Researcher: The site mixes exposed hydrophobic side chains and a strand's backbone with a cluster of lysines and arginines, so a binder has greasy, polar and charged surfaces to match. The target is a ribosomal RNA adenine methylase transferase N-terminal domain-containing protein from the Parcubacteria group, and the design is a 63-residue minibinder, two helices joined by a loop.

Target: MSLIDFLKVARRDIKVGAVMPSSRFAVRKILSAVPDGLNKVFEYGPGDGVLTKELLTRLPEEGRLLAVESNPEFCAVLSLIDDPRLQVVKGDAREAENLAQAAGLEAFDLVISGIPFSLMTPAERSELVDVTHRLLRPGGVFLVYQVSPLMVPYLKKRFEVKTCLALLNIPPYFIMRARRP

Starting binder: MSREEEIERLYDEVNDEVDREFEREDYDYPADNSSEAIDKILDAAWEAQERFFEKFLEELEEQ

Co-folded model of the target and the binder:
Amino acid sequence: MSLIDFLKVARRDIKVGAVMPSSRFAVRKILSAVPDGLNKVFEYGPGDGVLTKELLTRLPEEGRLLAVESNPEFCAVLSLIDDPRLQVVKGDAREAENLAQAAGLEAFDLVISGIPFSLMTPAERSELVDVTHRLLRPGGVFLVYQVSPLMVPYLKKRFEVKTCLALLNIPPYFIMRARRP
Amino acid sequence: MSREEEIERLYDEVNDEVDREFEREDYDYPADNSSEAIDKILDAAWEAQERFFEKFLEELEEQ
Repeated sequence: MSLIDFLKVARRDIKVGAVMPSSRFAVRKILSAVPDGLNKVFEYGPGDGVLTKELLTRLPEEGRLLAVESNPEFCAVLSLIDDPRLQVVKGDAREAENLAQAAGLEAFDLVISGIPFSLMTPAERSELVDVTHRLLRPGGVFLVYQVSPLMVPYLKKRFEVKTCLALLNIPPYFIMRARRP
Repeated sequence: MSREEEIERLYDEVNDEVDREFEREDYDYPADNSSEAIDKILDAAWEAQERFFEKFLEELEEQ
């Protein structure tokens, strides 16, 4: 379906409430918030790897992308990405510090996540923010995209936060760019 | 510039315009336990979505 065809359908049926895979426009908007000069990236919950592939195009030859994914079906999809800079680990993002250590990586430029924080407790959200803060270099970015601004107050405890919307999605996405001072 | 690149540029321009209006409202992002404040922000985001649809479709039809 072309973009124009999609928009004509959406305009005629304003109640289209289906959750869609990340659209290329949402992906573009998320990527616009990614900092320049990436070398080490950690992705929490890449899903089918749409962002993963785009992030790889921004890494230099010596760059590294570590990804943690809990869903074995997504892990299988991610394994099809033939790039030696990518390391996919089946696991839980709450173990991010141990996973980074096992991979021999620290001081990430970017940690990026679309995992469903609404399914975590407040304590789990706070702990993940603290872990992620420790994993980033000073000036590094924790980039969170979600259908809710839920994480903003957690992020603000450790980070300088800017938010924006990625529109055309149903529902709209909040993109929370949290920079470690 | 290809047609796809023109559409992507237009998306960026309209999204940024609507997003500036959204941020200009200076919505209070909640402390960790206010569902009412979150709901207000979500409602504002849906209103921004409606404005985006209107502007973006109009601009596409003019091209």

Modeller: Every structure and outcome here is computed, not measured in a lab. Each trial mutates the running best, initially the starting binder, and is compared with it.

Researcher: Give me a call on glutamate 4 to histidine, phenylalanine 22 to methionine and glutamate 23 to arginine together: keep, cut or indifferent?

Modeller: Cut; predicted binding worsens sharply, and no reliable complex emerges. All sit in the first helix. Glu4 has a salt bridge to target Arg24, Phe22 rests against target Leu165 and Phe174, and Glu23 grazes target Thr163. Losing the charge pair or the aromatic ring could hurt, but the effects can't be separated.

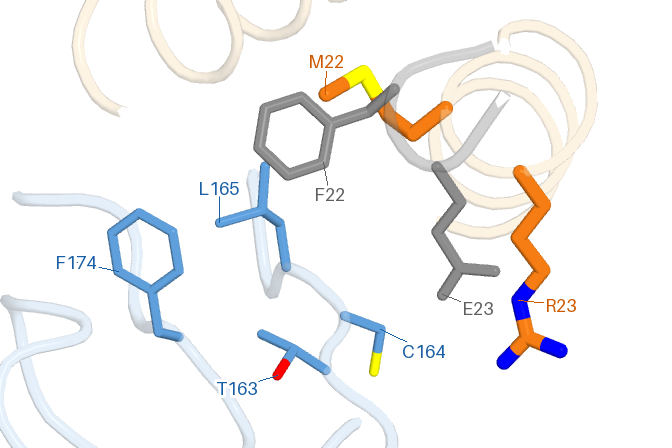
Phenylalanine 22 to methionine and glutamate 23 to arginine, with old side chains gray, new ones orange, and target Thr163, Cys164, Leu165 and Phe174 blue. Each close-up shows one of several predicted models, with close polar atoms joined by dashes; some don't hold up in repeat predictions, and the text doesn't count them.

Researcher: Suppose asparagine 15 to isoleucine, alanine 31 to aspartate and isoleucine 41 to valine were introduced. What would happen?

Modeller: Binding would probably weaken greatly; the binder has no trustworthy placement. Asn15, in the first helix, hydrogen-bonds to the backbone of target Leu165 and Leu167, which isoleucine's side chain cannot do. Valine shortens the second helix's reach toward target Pro149 and Phe174, and aspartate adds charge to the loop. Any could contribute.

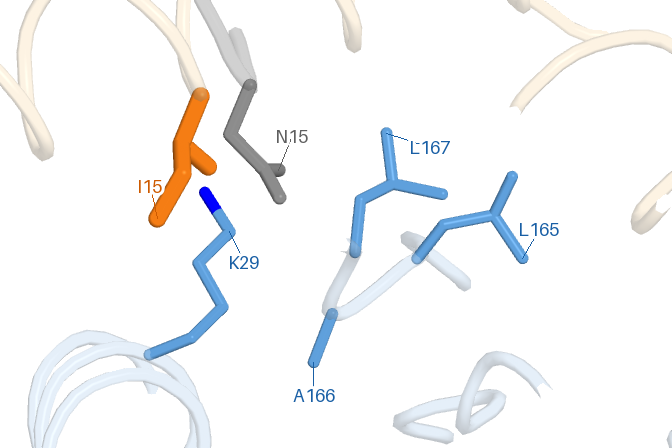
Asparagine 15 to isoleucine, overlaid on the earlier pose, with target Lys29, Leu165, Ala166 and Leu167.

Researcher: What does alanine 31 to asparagine do alone?

Modeller: It severely weakens predicted binding, leaving the pose uncertain. Binder Ala31 only brushes target Pro153, so contacts explain little. Since aspartate here also belongs to a variant that fares badly, the loop may need a small side chain at this spot.

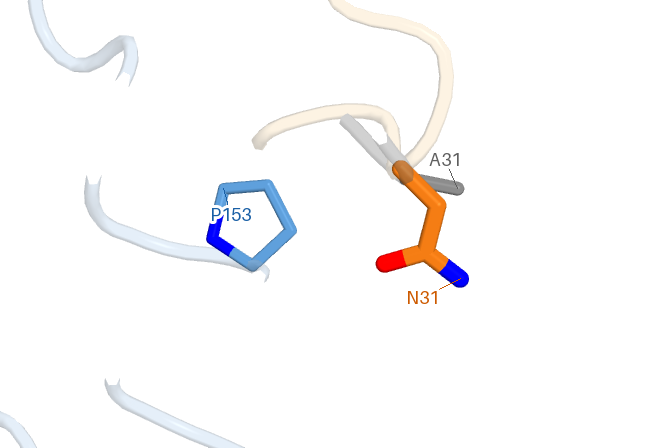
Alanine 31 to asparagine, beside target Pro153.

Researcher: True or false: proline 30 to glutamine strengthens binding.

Modeller: False; binding is predicted to get much weaker, with no dependable pose. Binder Pro30 hardly meets target Pro153, but proline restricts the backbone, so it may hold the loop in a shape that positions the helices.

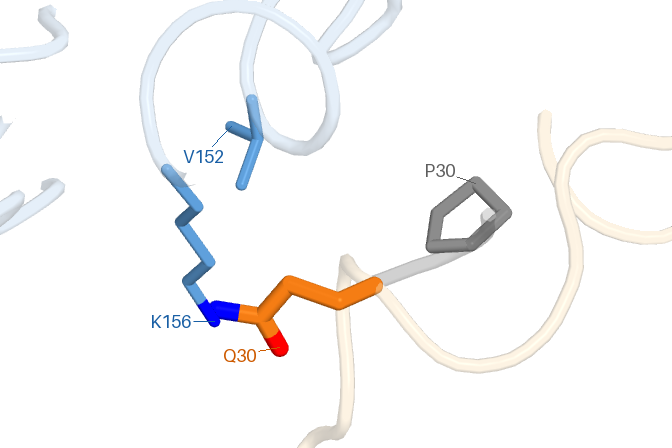
Proline 30 to glutamine, overlaid on the earlier pose, with target Val152 and Lys156.

Researcher: Is combining aspartate 19 to glutamate, leucine 42 to alanine and phenylalanine 52 to valine harmful or helpful?

Modeller: Very harmful in the prediction, which settles on no clear complex. Asp19, in the first helix, touches target Cys164 and hydrogen-bonds to the Leu165 backbone; a longer side chain might overshoot. In the second helix, Leu42 covers target Phe174, and Phe52 covers target Leu167 and Leu168. Shrinking both probably exposes hydrophobic surface, though the blame can't be assigned.

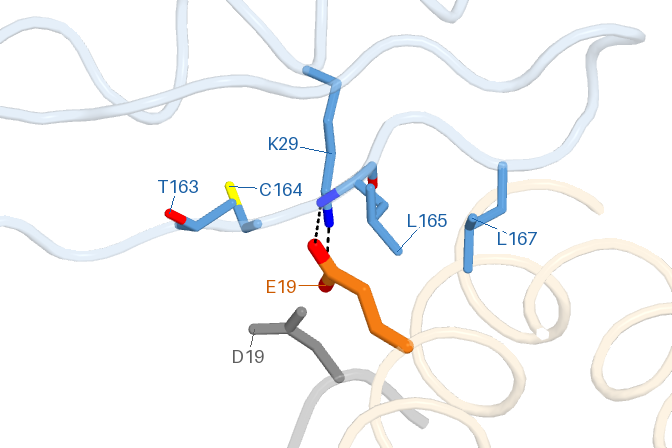
Aspartate 19 to glutamate, near target Thr163, Cys164, Leu165 and Leu167.

Researcher: Keep, cut or indifferent on aspartate 19 to serine?

Modeller: Indifferent; predicted binding is flat, so it isn't adopted. Ser19 retains the hydrogen bond to the target's Leu165 backbone, while binder Glu23 takes over the contact with Cys164. Binder Glu61 also reaches target Lys8, and binder Asn15 leaves target Lys29. A small hydroxyl apparently suffices here.

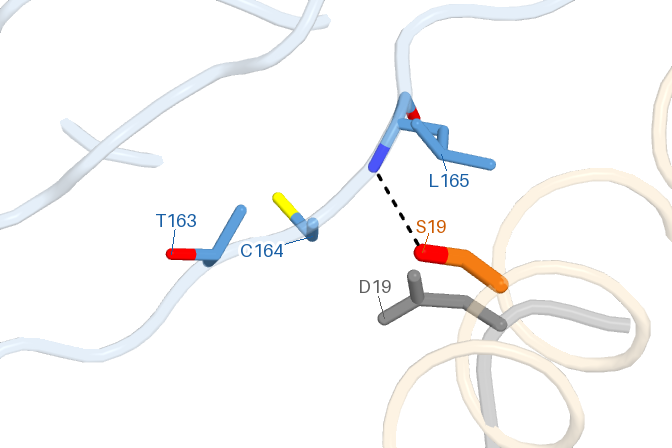
Aspartate 19 to serine, with target Thr163, Cys164 and Leu165.

Researcher: What would follow from glutamate 23 to leucine, aspartate 32 to serine and phenylalanine 56 to tryptophan?

Modeller: Binding would probably fall steeply, with no credible pose. Binder Glu23 and the loop's Asp32 only skim target Thr163 and Pro153, respectively. Phe56, in the second helix, lies against target Leu7, where tryptophan may be too bulky. The mutations also remove negative charge facing a basic target, so the cause stays open.

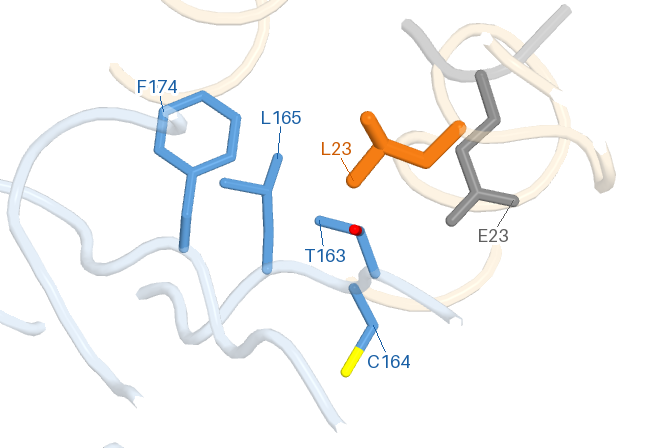
Glutamate 23 to leucine, near target Thr163, Cys164, Leu165 and Phe174.

Researcher: What does leucine 42 to glutamate do?

Modeller: Nothing notable; modelled binding holds steady, and leucine stays. Glu42 gives up target Phe174 but hydrogen-bonds to target Ser148 and lies against it and Pro149. Binder Ile38 and Ala45 gain contacts with target Pro149 and Pro172, respectively. This looks like an even trade at a position within reach of both polar and hydrophobic partners.

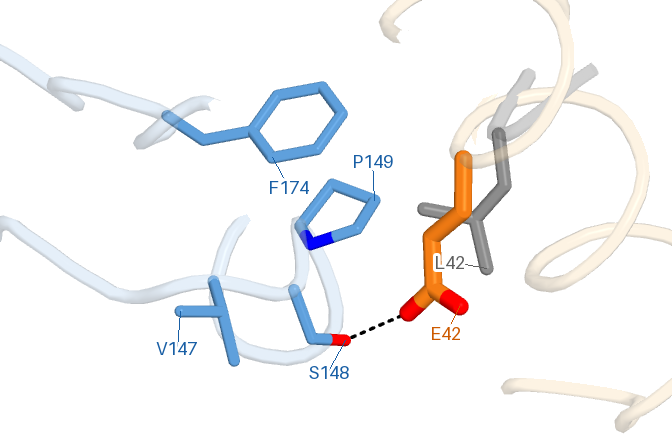
Leucine 42 to glutamate, with target Val147, Ser148, Pro149 and Phe174.

Researcher: True or false: aspartate 32 to glutamate, alanine 48 to arginine and phenylalanine 56 to glutamine together strengthen binding.

Modeller: False; predicted binding is far weaker and the docking unresolved. Gln56 removes the ring that meets target Leu7. Arg48 puts a long, charged side chain where the second helix just skirts target Leu165 and Leu167, and Glu32 lengthens a loop side chain. None is isolated.

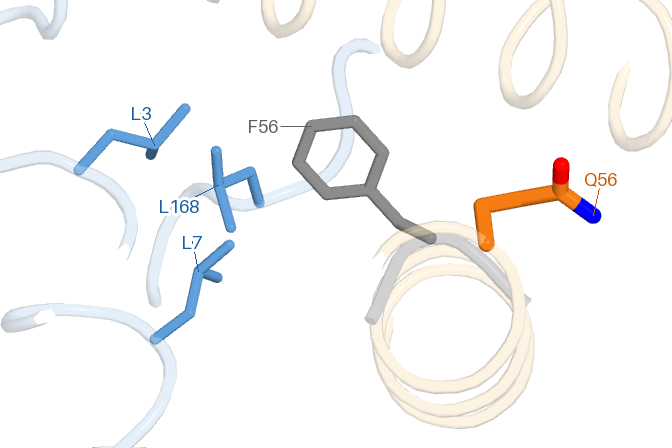
Phenylalanine 56 to glutamine, overlaid on the earlier pose, with target Leu3, Leu7 and Leu168.

Researcher: Is alanine 48 to proline harmful or helpful?

Modeller: Strongly harmful, by prediction, and again no firm pose appears. Binder Ala48 has little target contact to lose, but it sits mid-helix. Proline lacks the backbone hydrogen a helix needs, so it probably distorts the stretch carrying binder Gln49, Phe52 and Phe53.

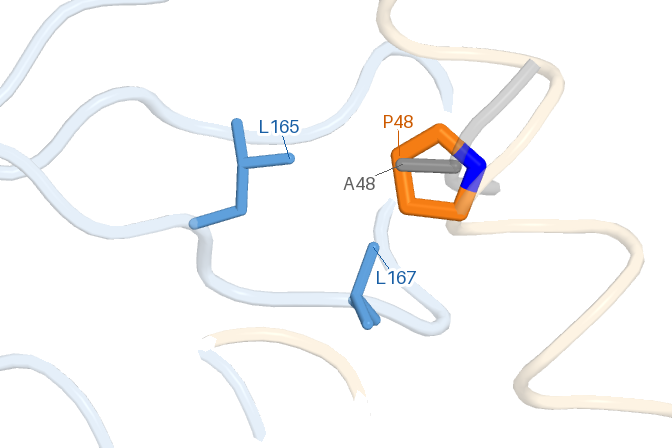
Alanine 48 to proline, beside target Leu165 and Leu167.

Researcher: Your call on serine 2 to isoleucine, glutamate 8 to aspartate and tryptophan 46 to phenylalanine?

Modeller: Keep; predicted binding improves, and all three enter the running best. Binder position 2 has no lasting target contact either way. Asp8, in the first helix, preserves the salt bridges to target Arg24 and Arg28. Phe46, in the second, still covers target Pro171 and Pro172 and adds Ile14. Elsewhere, binder Tyr11 shifts from target Leu167 toward Arg28, and binder Gln49 loses its hydrogen bond to the target's Leu168 backbone. The smaller ring may fit better, but the gain belongs to the set.

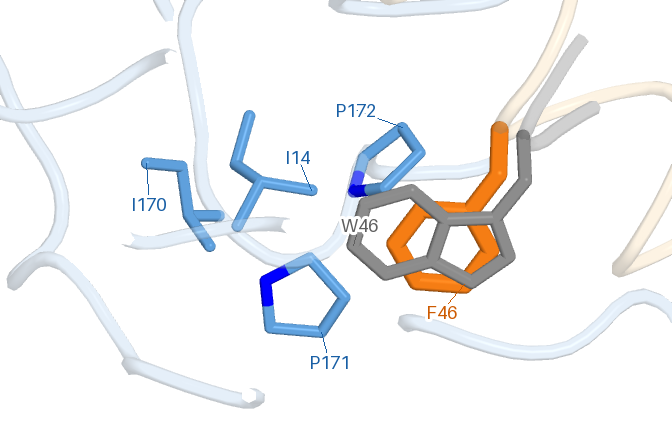
Tryptophan 46 to phenylalanine, with target Ile14, Ile170, Pro171 and Pro172.

Researcher: Suppose glutamate 4 to proline is added. What happens?

Modeller: Binding would probably weaken, so glutamate stays. The salt bridge to target Arg24 disappears, and Pro4 finds no stable partner. Binder Ile7 also leaves target Leu3 and Phe25, and binder Tyr11 loses its hydrogen bond to the Phe25 backbone. The acid seems to anchor this end of the helix, though proline could also alter its shape.

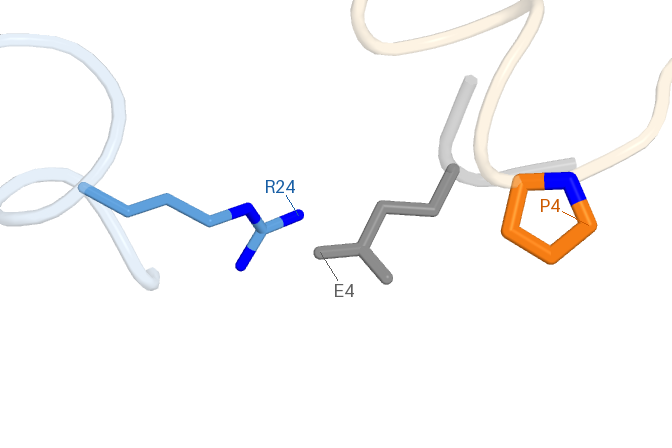
Glutamate 4 to proline, beside target Arg24.

Researcher: What do aspartate 16 to serine, tyrosine 29 to glutamate and glutamate 50 to methionine do?

Modeller: They greatly weaken predicted binding, leaving no convincing complex. Serine cannot replace the first helix's salt bridge from Asp16 to target Lys29. Glutamate puts charge where the loop's Tyr29 covers target Pro149 and Val152. Binder Glu50 has no consistent contact at this stage, so the other two are likelier culprits, though unproven.

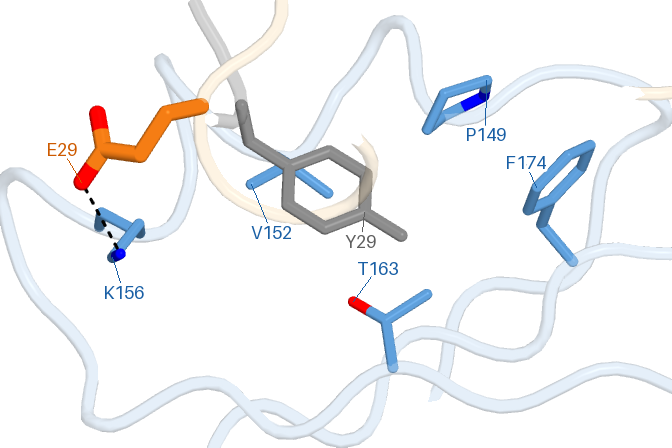
Tyrosine 29 to glutamate, with target Pro149, Val152, Lys156, Thr163 and Phe174.

Researcher: True or false: isoleucine 38 to methionine strengthens binding.

Modeller: True, predicted binding improves, and this becomes the running best. Met38, early in the second helix, touches target Pro149 just as isoleucine does, while binder Ile41 and Leu42 release it. In the loop, Ala31 now nestles against target Pro153 and Tyr154, and Asn33 switches its hydrogen bond from target Tyr154 to Ser148. Flexible, unbranched methionine may let the loop settle closer.

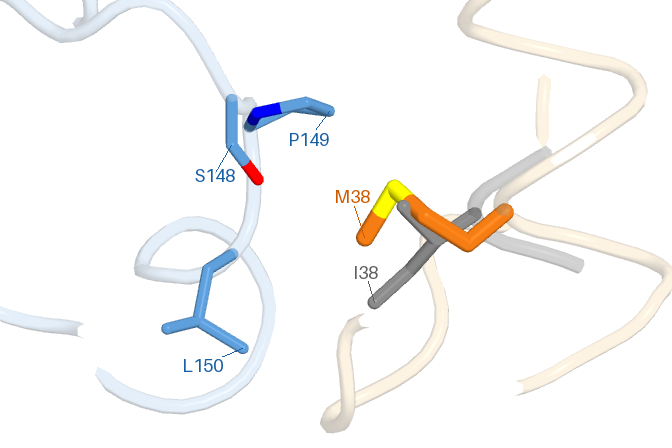
Isoleucine 38 to methionine, with target Ser148, Pro149 and Leu150.

Researcher: On this running best, is aspartate 19 to serine harmful or helpful?

Modeller: Helpful, according to the prediction, and it is carried forward. Ser19 again keeps the hydrogen bond to the target's Leu165 backbone and yields Cys164 to binder Glu23. This time Glu23 also reaches target Thr163, and binder Phe46 regains target Ile14. The same mutation is neutral on the starting binder, so its value seems to depend on the intervening changes.

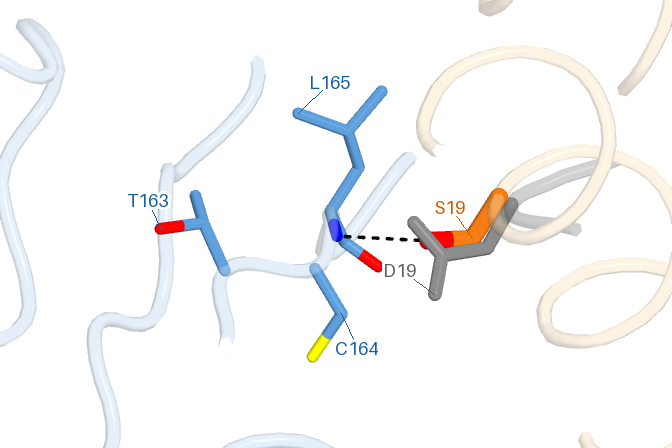
Aspartate 19 to serine in the updated binder, with target Thr163, Cys164 and Leu165.

Researcher: Keep, cut or indifferent on aspartate 12 to tryptophan?

Modeller: Cut; predicted binding worsens greatly. Asp12, in the first helix, forms a salt bridge with target Arg28. Trp12 instead leans on target Lys29 and Ser32, and binder Tyr11 loses Arg28 too. Extra bulk apparently cannot replace charge pairing at this basic patch.

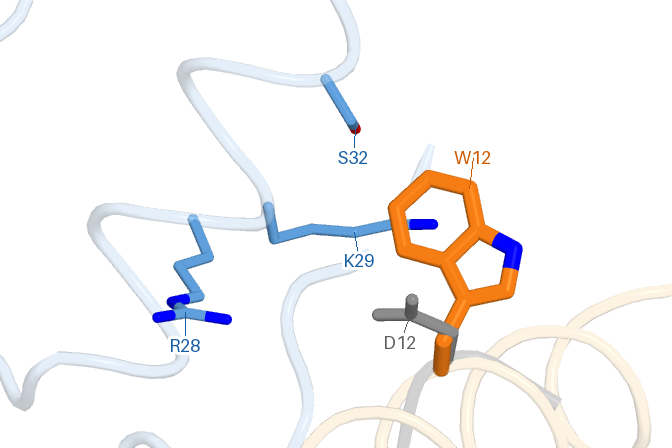
Aspartate 12 to tryptophan, with target Arg28, Lys29 and Ser32.

Researcher: What would phenylalanine 56 to tyrosine do?

Modeller: It would probably weaken binding, so phenylalanine stays. Tyr56 still meets target Leu7, but binder Tyr11 trades the target's Phe25 backbone and Arg28 for Leu167, and binder Gln49 moves from target Ile14 to Leu167. The hydroxyl may suit this hydrophobic corner poorly and nudge the helices. Tryptophan and glutamine here also appear only in poorer variants, albeit with other mutations.

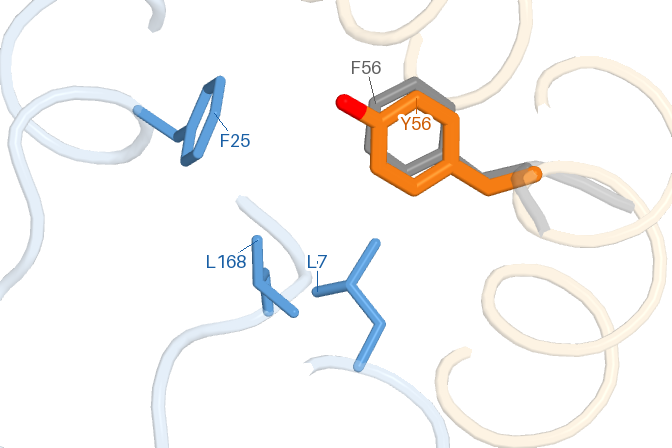
Phenylalanine 56 to tyrosine, with target Leu7, Phe25 and Leu168.

Researcher: Which design is best overall?

Modeller: The one carrying serine 2 to isoleucine, glutamate 8 to aspartate, aspartate 19 to serine, isoleucine 38 to methionine and tryptophan 46 to phenylalanine. It is predicted to bind far better than the start, with a confidently modelled interface.

Final binder: MIREEEIDRLYDEVNDEVSREFEREDYDYPADNSSEAMDKILDAAFEAQERFFEKFLEELEEQ

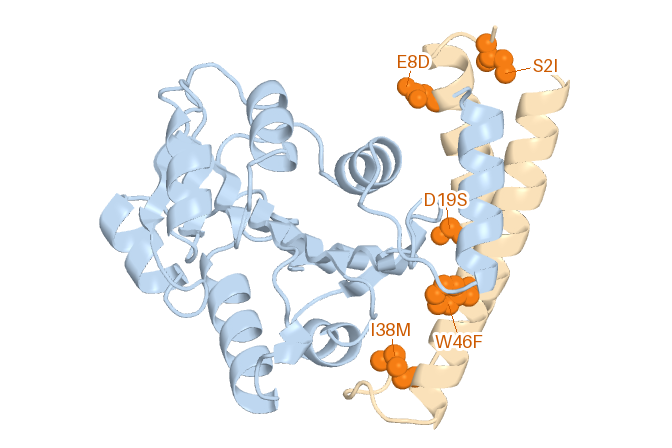
The final complex, with the target pale blue, the binder pale orange and side chains that differ from the start as orange spheres.

Researcher: So what does this target want from a binder?

Modeller: The predictions favor acids at binder positions 4, 8, 12 and 16, facing target Arg24, Arg28 and Lys29, with binder Tyr11 against target Phe25. They favor compact polar side chains, Asn15 and Ser19, hydrogen-bonding to the target's backbone at Leu165 and Leu167.

Hydrophobic residues carry much of the rest: binder Phe22 on target Leu165 and Phe174, Tyr29 and Met38 on Pro149, Phe46 on Ile14, Pro171 and Pro172, and Phe52, Phe53 and Phe56 across the patch of Leu7, Leu167 and Leu168. Several of these preferences rest on contacts or combined mutations alone, and binder position 42 tolerates either leucine or glutamate.

The predictions argue against removing the acids at 4 and 12, putting proline within a helix, adding a hydroxyl at 56, or disturbing the loop's Pro30 and Ala31, however slight their contact with the target looks.